# Maturing a Nanobody Against UPF0125 Protein BWZ07_01872

The target is UPF0125 protein BWZ07_01872 from Pseudomonadota, and the binder is a nanobody; residues are numbered sequentially along each chain.

Target: MSDSRNLQVEVVYALPDRVWRVPLVLASGSTVGDAVAASGLLDRLEDLANKPLDCGVFSQACSLNRVLQDGDRVEIYRPLLCDPKEVRRERAKR

Starting nanobody: QVQLVESGGGSVQAGGSLRLSCAASGSTDNLAAMGWFRQAPGKEREGVAALRIHGGSTYYANSVKGRFTVSLDNAKNTVYLQMNSLKPEDTALYYCAATRLYPKNLFTPELYEYWGQGTQVTVSA

In silico complex, binder last:
């Protein structure tokens, strides 16, 4: 019996001049991290590559392990500037 | 802060199997990737197998595809490496690694923030 309720959620990544919104249908029990992975945004957007994954739901920061509720909007936050280790590595590529 | 503790290393004859475990403790809620690297004497550290914590994607070095399987037990915060059909060339110190970053290439060691102490695997001919 798959009476596991499906959740309708949305993953959003916003820049000052652009917004990506990905609606998803996920199984009950899915987490914030599952939604972000299913959205495909981490693979599509170079802005997010090799950076911390920080997310929130309705403008409140949350763990990737937070269990979703129907209607949740998961927000991927813009990454902060990289730490000194990543900056030094980028310089070495020149 | 995350601590990683490897276990399961040892000596085995070629063709044998071993299973490595890596238990993660501490602030693990925002880990995005975990994986296994290895380093043999006189060689550079290389990626072996890795996974994304969310979404379940797994990645393997060509030299181990079909022989090694990486898996995650979320309930125990533990990543495993099942190593079958071992060859002498698999002899190395095996490290578990974890990161909060979302690596584009999961075998880039510089992106991993946390490392275990290593567990030795020795495969004799």
């Amino acid at each position: 019996m798959s009476d596991s309720r499906n959740l309708q959620v949305e993953v959003v990544y916003a820049l000052p001049d652009r917004v990506w919104r990905v609606p998803l249908v996920l199984a009950s029990g899915s987490t914030v991290g599952d939604a972000v992975a299913a959205s495909g945004l981490l693979d599509r957007l170079e802005d997010l590559a090799n950076k911390p994954l920080d997310c929130g739901v309705f403008s409140q920061a949350c763990s990737l392990n937070r269990v979703l509720q129907d209607g949740d909007r998961v927000e991927i936050y813009r990454p902060l500037l990289c730490d000194p280790k990543e900056v030094r590595r980028e310089r070495a590529k020149r | 802060q995350v601590q990683l503790v490897e276990s399961g290393g040892g000596s085995v004859q070629a063709g044998g199997s071993l299973r490595l475990s890596c238990a993660a403790s501490g602030s693990t809620d925002n880990l995005a990737a975990m994986g296994w690297f290895r380093q043999a004497p006189g060689k550079e550290r290389e990626g072996v197998a890795a996974l994304r914590i969310h979404g379940g994607s797994t990645y393997y070095a060509n030299s181990v595809k079909g022989r090694f399987t990486v898996s995650l037990d979320n309930a125990k915060n533990t990543v495993y490496l099942q190593m079958n059909s071992l060859k002498p060339e698999d002899t190395a110190l095996y490290y578990c690694a974890a990161t909060r970053l979302y690596p584009k290439n999961l075998f880039t060691p510089e992106l991993y923030e946390y490392w275990g102490q290593g567990t030795q695997v020795t495969v004799s001919a």

Everything below, the complexes as well as the verdicts on binding, was computed from predicted structures and the scores of their interfaces; nothing was measured.

## CDR3 Positions 103, 109 and 111

Round 1 made a single replacement, P109L, in CDR3. The predicted effect was neutral, so P109 stayed in the running best. Neither the proline nor the leucine made a steady contact with the target. A likely reading is that this side chain sits too far from the target for its chemistry to matter much.

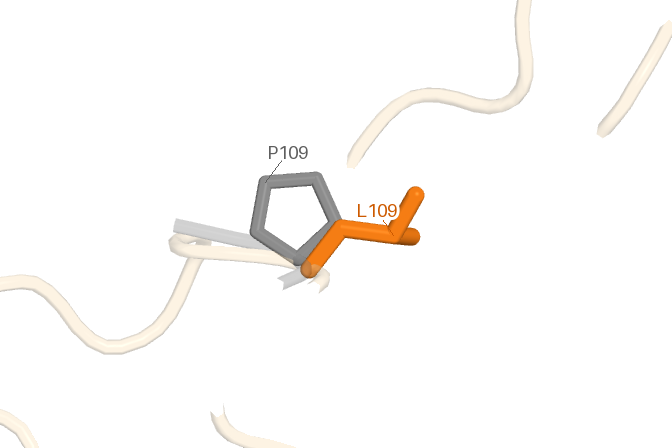
Close-up of P109L, with the old side chain in gray, the new one in orange and the target's residues in blue, though none is close enough to be drawn. These views use one predicted model apiece and draw its polar contacts as dashes; the text counts only contacts that most of the models share.

Round 2 combined P103V and L111F, both in CDR3. The predicted effect was negative, and neither replacement was kept. P103 had only grazed the target's N50, and V103 did the same. L111 had rested against N50; F111 still did, and also reached the target's P84. The larger aromatic ring therefore gained a neighbor without a predicted benefit. The contacts don't explain the drop, and the two replacements weren't separated.

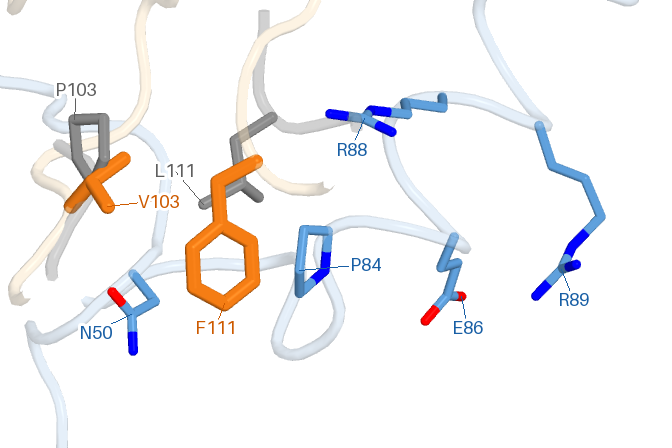
Close-up of P103V and L111F near the target's N50 and P84.

## CDR2 and Its Neighbors in CDR1 and CDR3

Round 3 joined H54L in CDR2 to Y102F in CDR3. The predicted effect was strongly negative, and the running best was unchanged. H54 had sat against the target's G33 and L64. Y102 had touched L42 and hydrogen-bonded to D43, while its backbone bonded to the backbone of N50 and K51. Neither new side chain was placed with confidence, so their contacts can't be compared. Phenylalanine does lack tyrosine's hydroxyl, and losing the bond to D43 may have contributed.

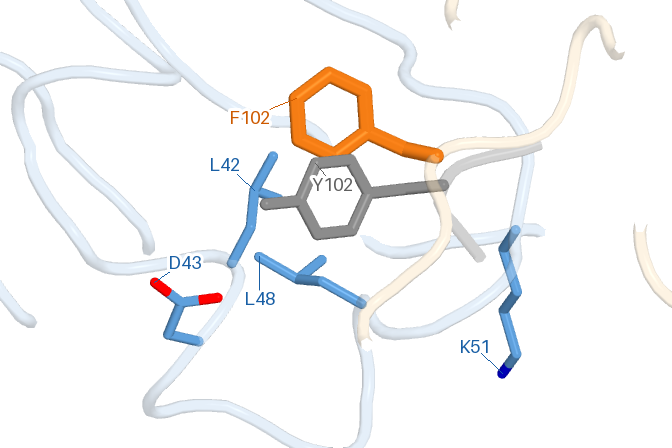
Close-up of Y102F, with the target's L42, D43, L48 and K51.

Round 4 brought in H54Y in CDR2 and L101N in CDR3. The predicted effect was positive, and both replacements entered the running best. Y54 kept the contacts with G33 and L64 and added D34 on the target. At 101, leucine had lain against K51 and P52, whereas asparagine lay against N50 and K51. In CDR1, D29 gained contact with N65 and N30 with S63. Tyrosine's larger ring probably helped it cover more of the surface, but the gain belongs to the pair, not to either replacement alone.

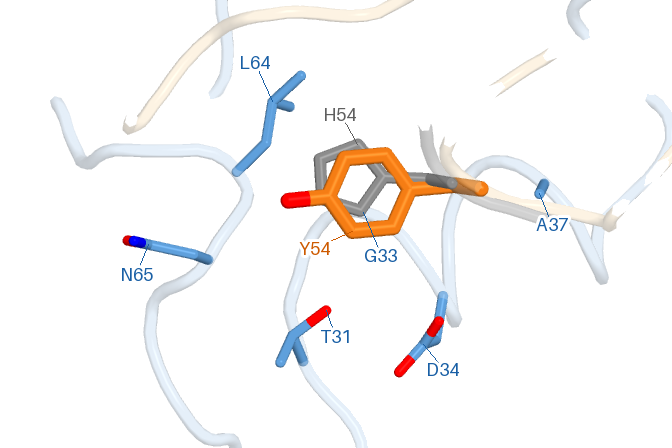
Close-up of H54Y, with the target's G33, D34, L64 and N65 among the residues drawn.

Round 5 tested Y54S in CDR2 alone. The predicted effect was strongly negative, and Y54 was retained. Serine touched G33 but no longer reached D34 or L64. Elsewhere, D29 lost its contact with N65, and K104 gave up its salt bridge with the target's E46 while settling against A49. Serine is probably too small to fill the space that tyrosine occupied.

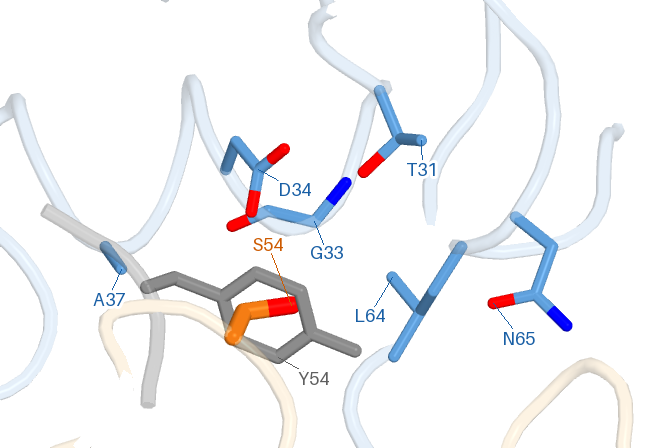
Close-up of Y54S, with the target's G33, D34 and L64 among the residues drawn.

Round 6 paired G55S in CDR2 with K104Y in CDR3. The predicted effect was strongly negative, and the running best stood. G55 had made only slight contact with the target's A37. K104 had formed a salt bridge with E46, and its backbone had hydrogen-bonded to N50. The model gave no reliable placement for either new side chain. Tyrosine carries no positive charge to pair with E46, which may be part of the reason, though G55S could also have contributed.

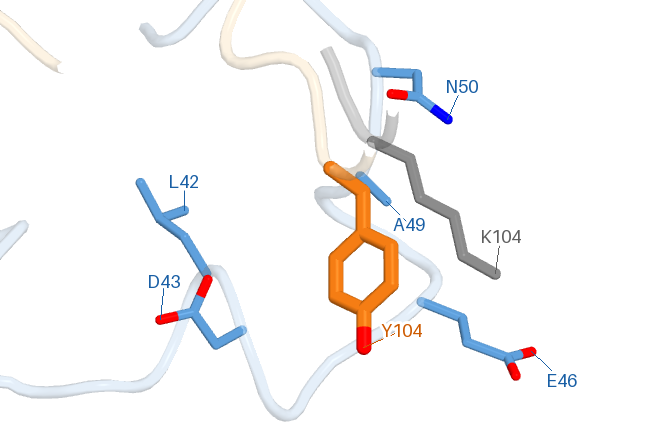
Close-up of K104Y, with the target's D43, E46, A49 and N50 among the residues drawn.

Round 7 combined N30D in CDR1 with G55I in CDR2. Again the predicted effect was strongly negative, and both original residues remained. N30 had rested against the target's S63, and its side chain had hydrogen-bonded to the backbone of L64. G55 had lightly met A37. Both replacements were modelled too uncertainly to read new contacts from them. Isoleucine puts a bulky side chain where glycine has none, so crowding is one possible cause, but the round can't assign blame.

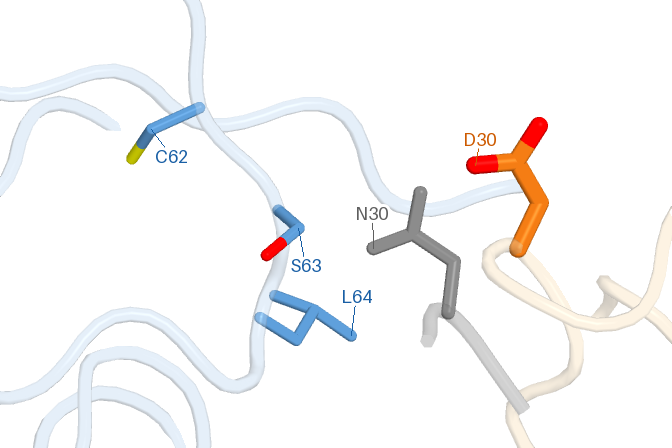
Close-up of N30D, with the target's C62, S63 and L64.

Round 8 returned to CDR2 with Y54L by itself. The predicted effect was strongly negative, so tyrosine stayed. Leucine still lay against G33 and L64 but lost D34, and N30 lost its contact with S63. Leucine has neither an aromatic ring nor a polar group, and this site may need one or both. Even so, the drop was larger than these few lost contacts would suggest.

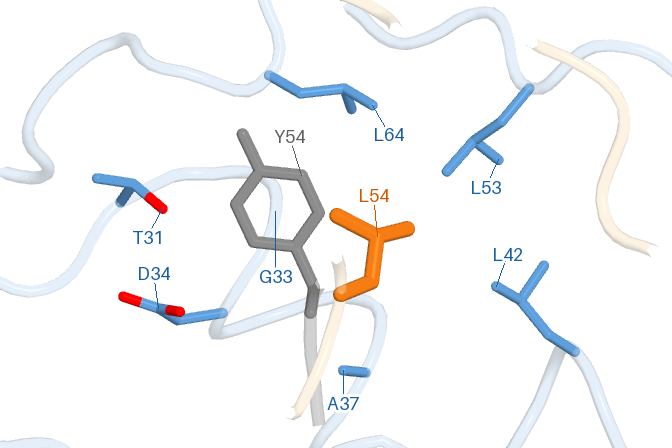
Close-up of Y54L, with the target's G33, D34 and L64 among the residues drawn.

Round 9 introduced N30R in CDR1 and Y54H in CDR2. The predicted effect was negative, and neither was carried forward. R30 formed a salt bridge with the target's D54 but gave up N30's contact with S63 and its bond to the backbone of L64. H54 kept G33 and L64 but not D34, and D29 lost contact with N65. The new charge pair apparently didn't make up for the losses, though the share of each replacement is unknown.

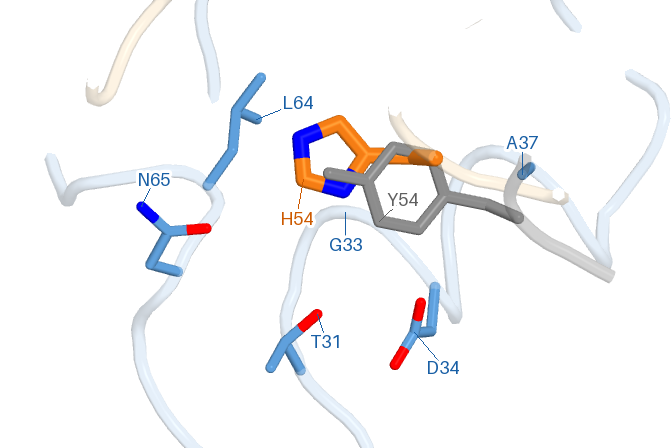
Close-up of Y54H, with the target's G33, D34, L64 and N65 among the residues drawn.

## CDR1 and Position 104

Round 10 put A32V in CDR1 together with K104R in CDR3. The predicted effect was positive, and both became part of the running best. A32 had made no steady contact, while V32 reached the target's L53. R104 kept the salt bridge with E46 and the backbone bond to N50. Its side chain also hydrogen-bonded to the backbone of L42 and L45 and lay against D43 and A49. Nearby, Y102 gained contact with D43, while N101 lost N50. Arginine keeps lysine's positive charge and has more groups able to hydrogen-bond, which plausibly helped, but V32 may share the credit.

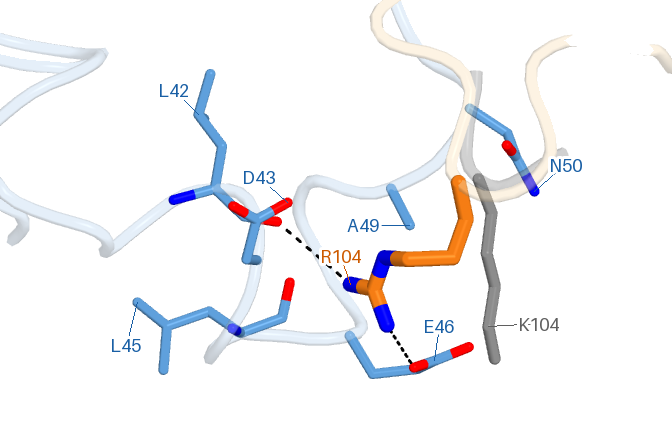
Close-up of K104R, with the target's L42, D43, L45, E46, A49 and N50.

Round 11 made one replacement in CDR1, V32L. The predicted effect was positive, and L32 joined the running best. Where valine had touched L53, leucine touched both L53 and L64 on the target. N30 also gained contact with L64, and N101 regained N50. Leucine's longer nonpolar side chain likely suits this greasy patch better, and here no other replacement clouds the comparison.

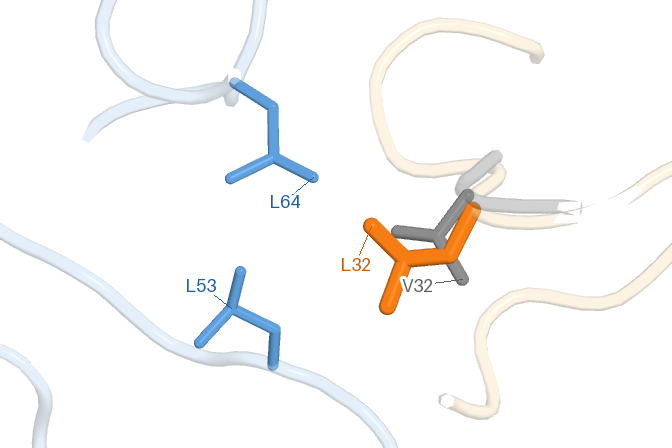
Close-up of V32L, with the target's L53 and L64.

Round 12 altered two more CDR1 residues, with D29R and L31V. The predicted effect was negative, and D29 and L31 were kept. D29 had lain against the target's S63 and N65 and hydrogen-bonded to N65. R29 kept the contacts but lost the bond. L31 had brushed L64, while V31 made no steady contact, perhaps because valine is shorter. The two effects can't be told apart.

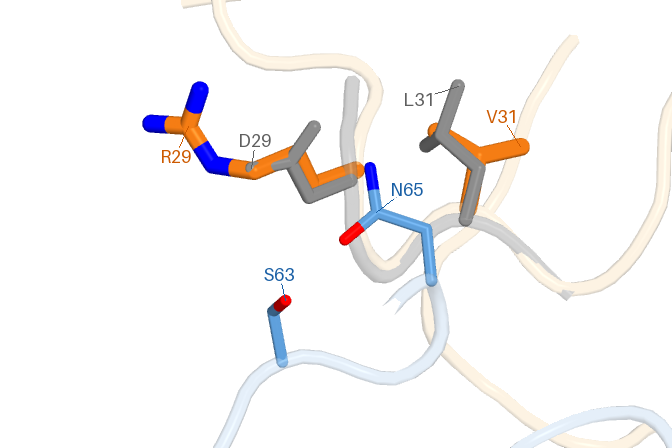
Close-up of D29R and L31V, with the target's S63 and N65.

## CDR3 and the Surface Around D43

Round 13 matched R100K with Y102Q, both in CDR3. The predicted effect was negative, and the running best held. K100 made the same faint contacts with the target's K51, P52 and L53 as R100 had. Q102 kept L42 and the backbone bonds to N50 and K51, but lost both the contact and the hydrogen bond with D43. Glutamine has no aromatic ring, so it may be a poor stand-in for tyrosine here, although R100K was not tested separately.

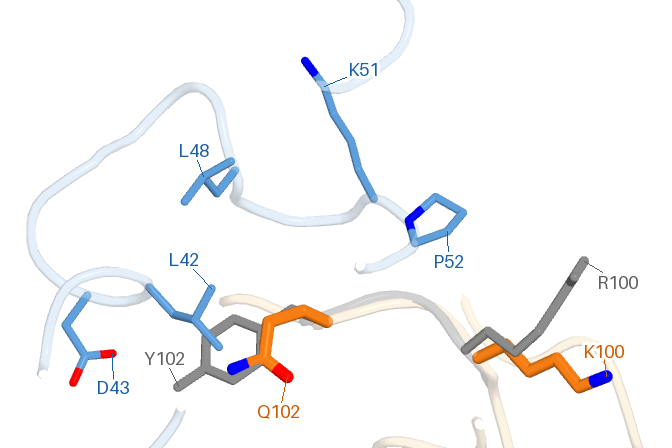
Close-up of R100K and Y102Q, with the target's L42, D43, K51 and P52 among the residues drawn.

Round 14 set D29N in CDR1 alongside L111D in CDR3. The predicted effect was strongly negative, and both replacements were dropped. N29 lost the hydrogen bond to N65 and kept only weak contacts with S63, L64 and N65. D111 met N50 only at its edge, where L111 had rested firmly. Aspartate swaps a nonpolar surface for a charge, which may have cost contact at 111, but the pair leaves the main cause open.

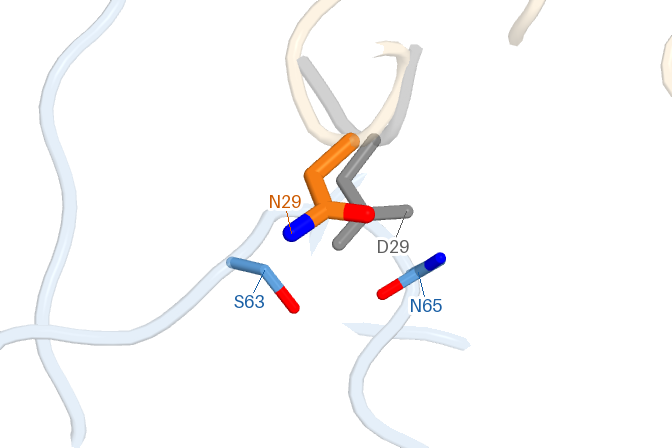
Close-up of D29N, with the target's S63 and N65.

Round 15 coupled R100Q with R104F in CDR3. The predicted effect was negative, and both arginines stayed. Q100 kept the same marginal contacts with K51, P52 and L53. R104 had bonded through its side chain to the backbone of L42, D43 and L45, touched D43 and A49, and paired with E46. F104 kept only the backbone bond to N50. Phenylalanine has no charge to offer E46, a likely part of the loss, though R100Q changed too.

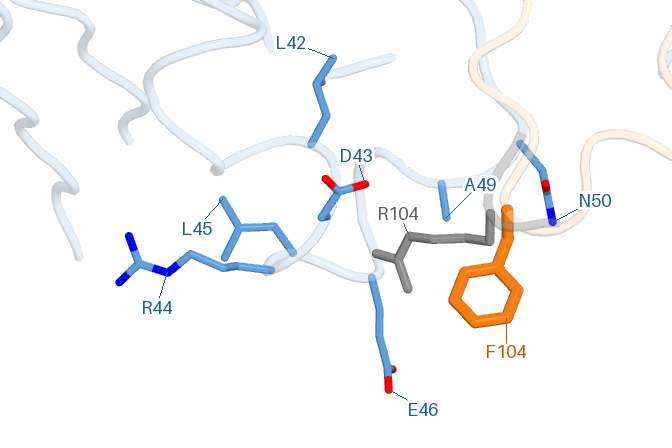
Close-up of R104F, with the target's L42, D43, L45, E46, A49 and N50 among the residues drawn.

Round 16 tried Y102K in CDR3 on its own. The predicted effect was strongly negative, and Y102 remained. K102 still touched L42, kept the backbone bonds to N50 and K51, and formed a salt bridge with the target's D43. Y54 even gained a hydrogen bond to N65. However, D29 lost contact with N65, and R104 lost its bonds to the backbone of L42 and D43. A second positive charge near R104 may have disturbed it.

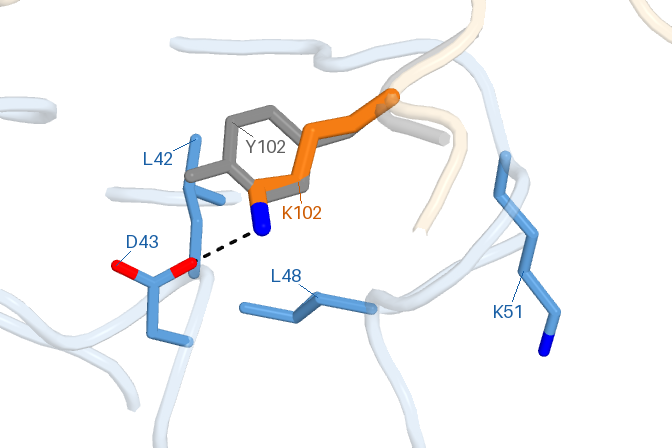
Close-up of Y102K, with the target's L42, D43, L48 and K51.

Round 17 combined R52K in CDR2 with Y102W in CDR3. The predicted effect was negative, and neither replacement was adopted. K52 formed a salt bridge with D43, which R52 had only skimmed. W102 kept all of tyrosine's contacts and added A37 on the target. Meanwhile, D29 lost contact with N65, and N30 lost both its contact with L64 and its bond to that residue's backbone. Local gains seem to have been outweighed by losses in CDR1, but the contacts don't show why those occurred.

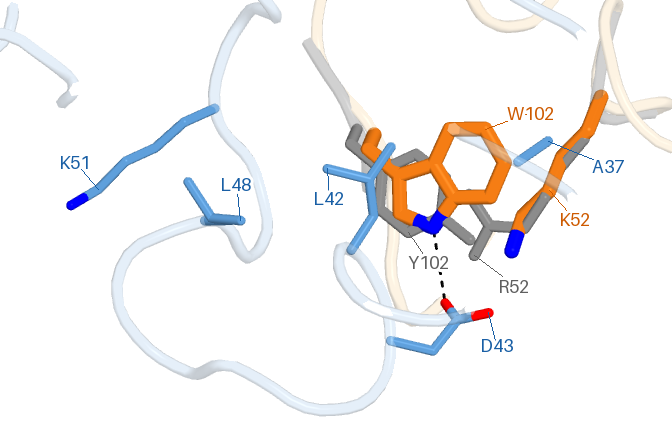
Close-up of R52K and Y102W, with the target's A37, L42, D43 and K51 among the residues drawn.

## The Assembled Interface

The overall best was the design reached in round 11, which carries A32L, H54Y, L101N and K104R relative to the start. Its predicted effect against the starting nanobody was strongly positive, and its interface was modelled with confidence.

Final nanobody: QVQLVESGGGSVQAGGSLRLSCAASGSTDNLLAMGWFRQAPGKEREGVAALRIYGGSTYYANSVKGRFTVSLDNAKNTVYLQMNSLKPEDTALYYCAATRNYPRNLFTPELYEYWGQGTQVTVSA

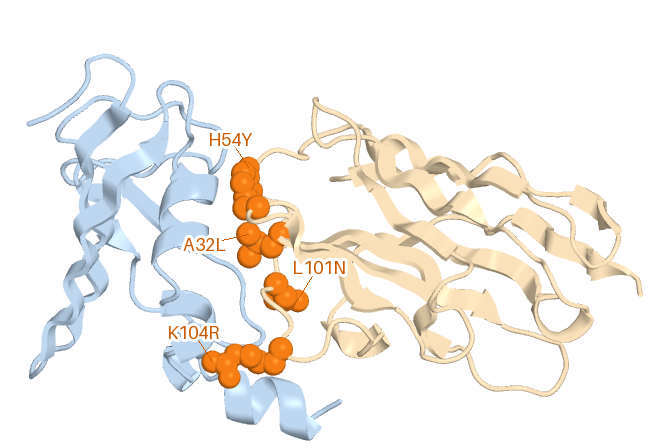
The whole final complex, with the target in pale blue, the binder in pale orange and the side chains that differ from the start as orange spheres.

## What This Target Wants From a Binder

The predictions favor a binder that meets this target with three loops at once. In CDR1, they favor a leucine at 32 against L53 and L64; its advantage over valine was tested alone. They also favor keeping D29, which bonds to N65, and N30, which bonds to the backbone of L64. Replacements at 29 and 30 all came in losing pairs, so those two lessons are less certain.

In CDR2, tyrosine at 54 is favored over G33, D34 and L64. Serine and leucine each fared far worse there when tested alone, while the comparison with histidine was always mixed with another change. Glycine at 55 looks worth keeping, though again only paired replacements speak to it.

In CDR3, tyrosine at 102 is favored beside L42 and D43. Lysine failed there by itself in the predictions, even with a salt bridge; phenylalanine, glutamine and tryptophan lost only in company. Position 104 appears to want a long, positively charged side chain for E46, with arginine reaching more of the target than lysine. Tyrosine and phenylalanine there appeared only in losing pairs. Leucine at 111 is the safer choice against N50, and asparagine at 101 is compatible with the best design, though its own contribution is unknown.

The predictions advise against shrinking the side chain at 54, removing the charge at 104, or trading the aromatic ring at 102 for a charge. They also suggest that one new salt bridge or added contact is a poor guide by itself: several replacements gained one while the predicted binding of the whole design fell.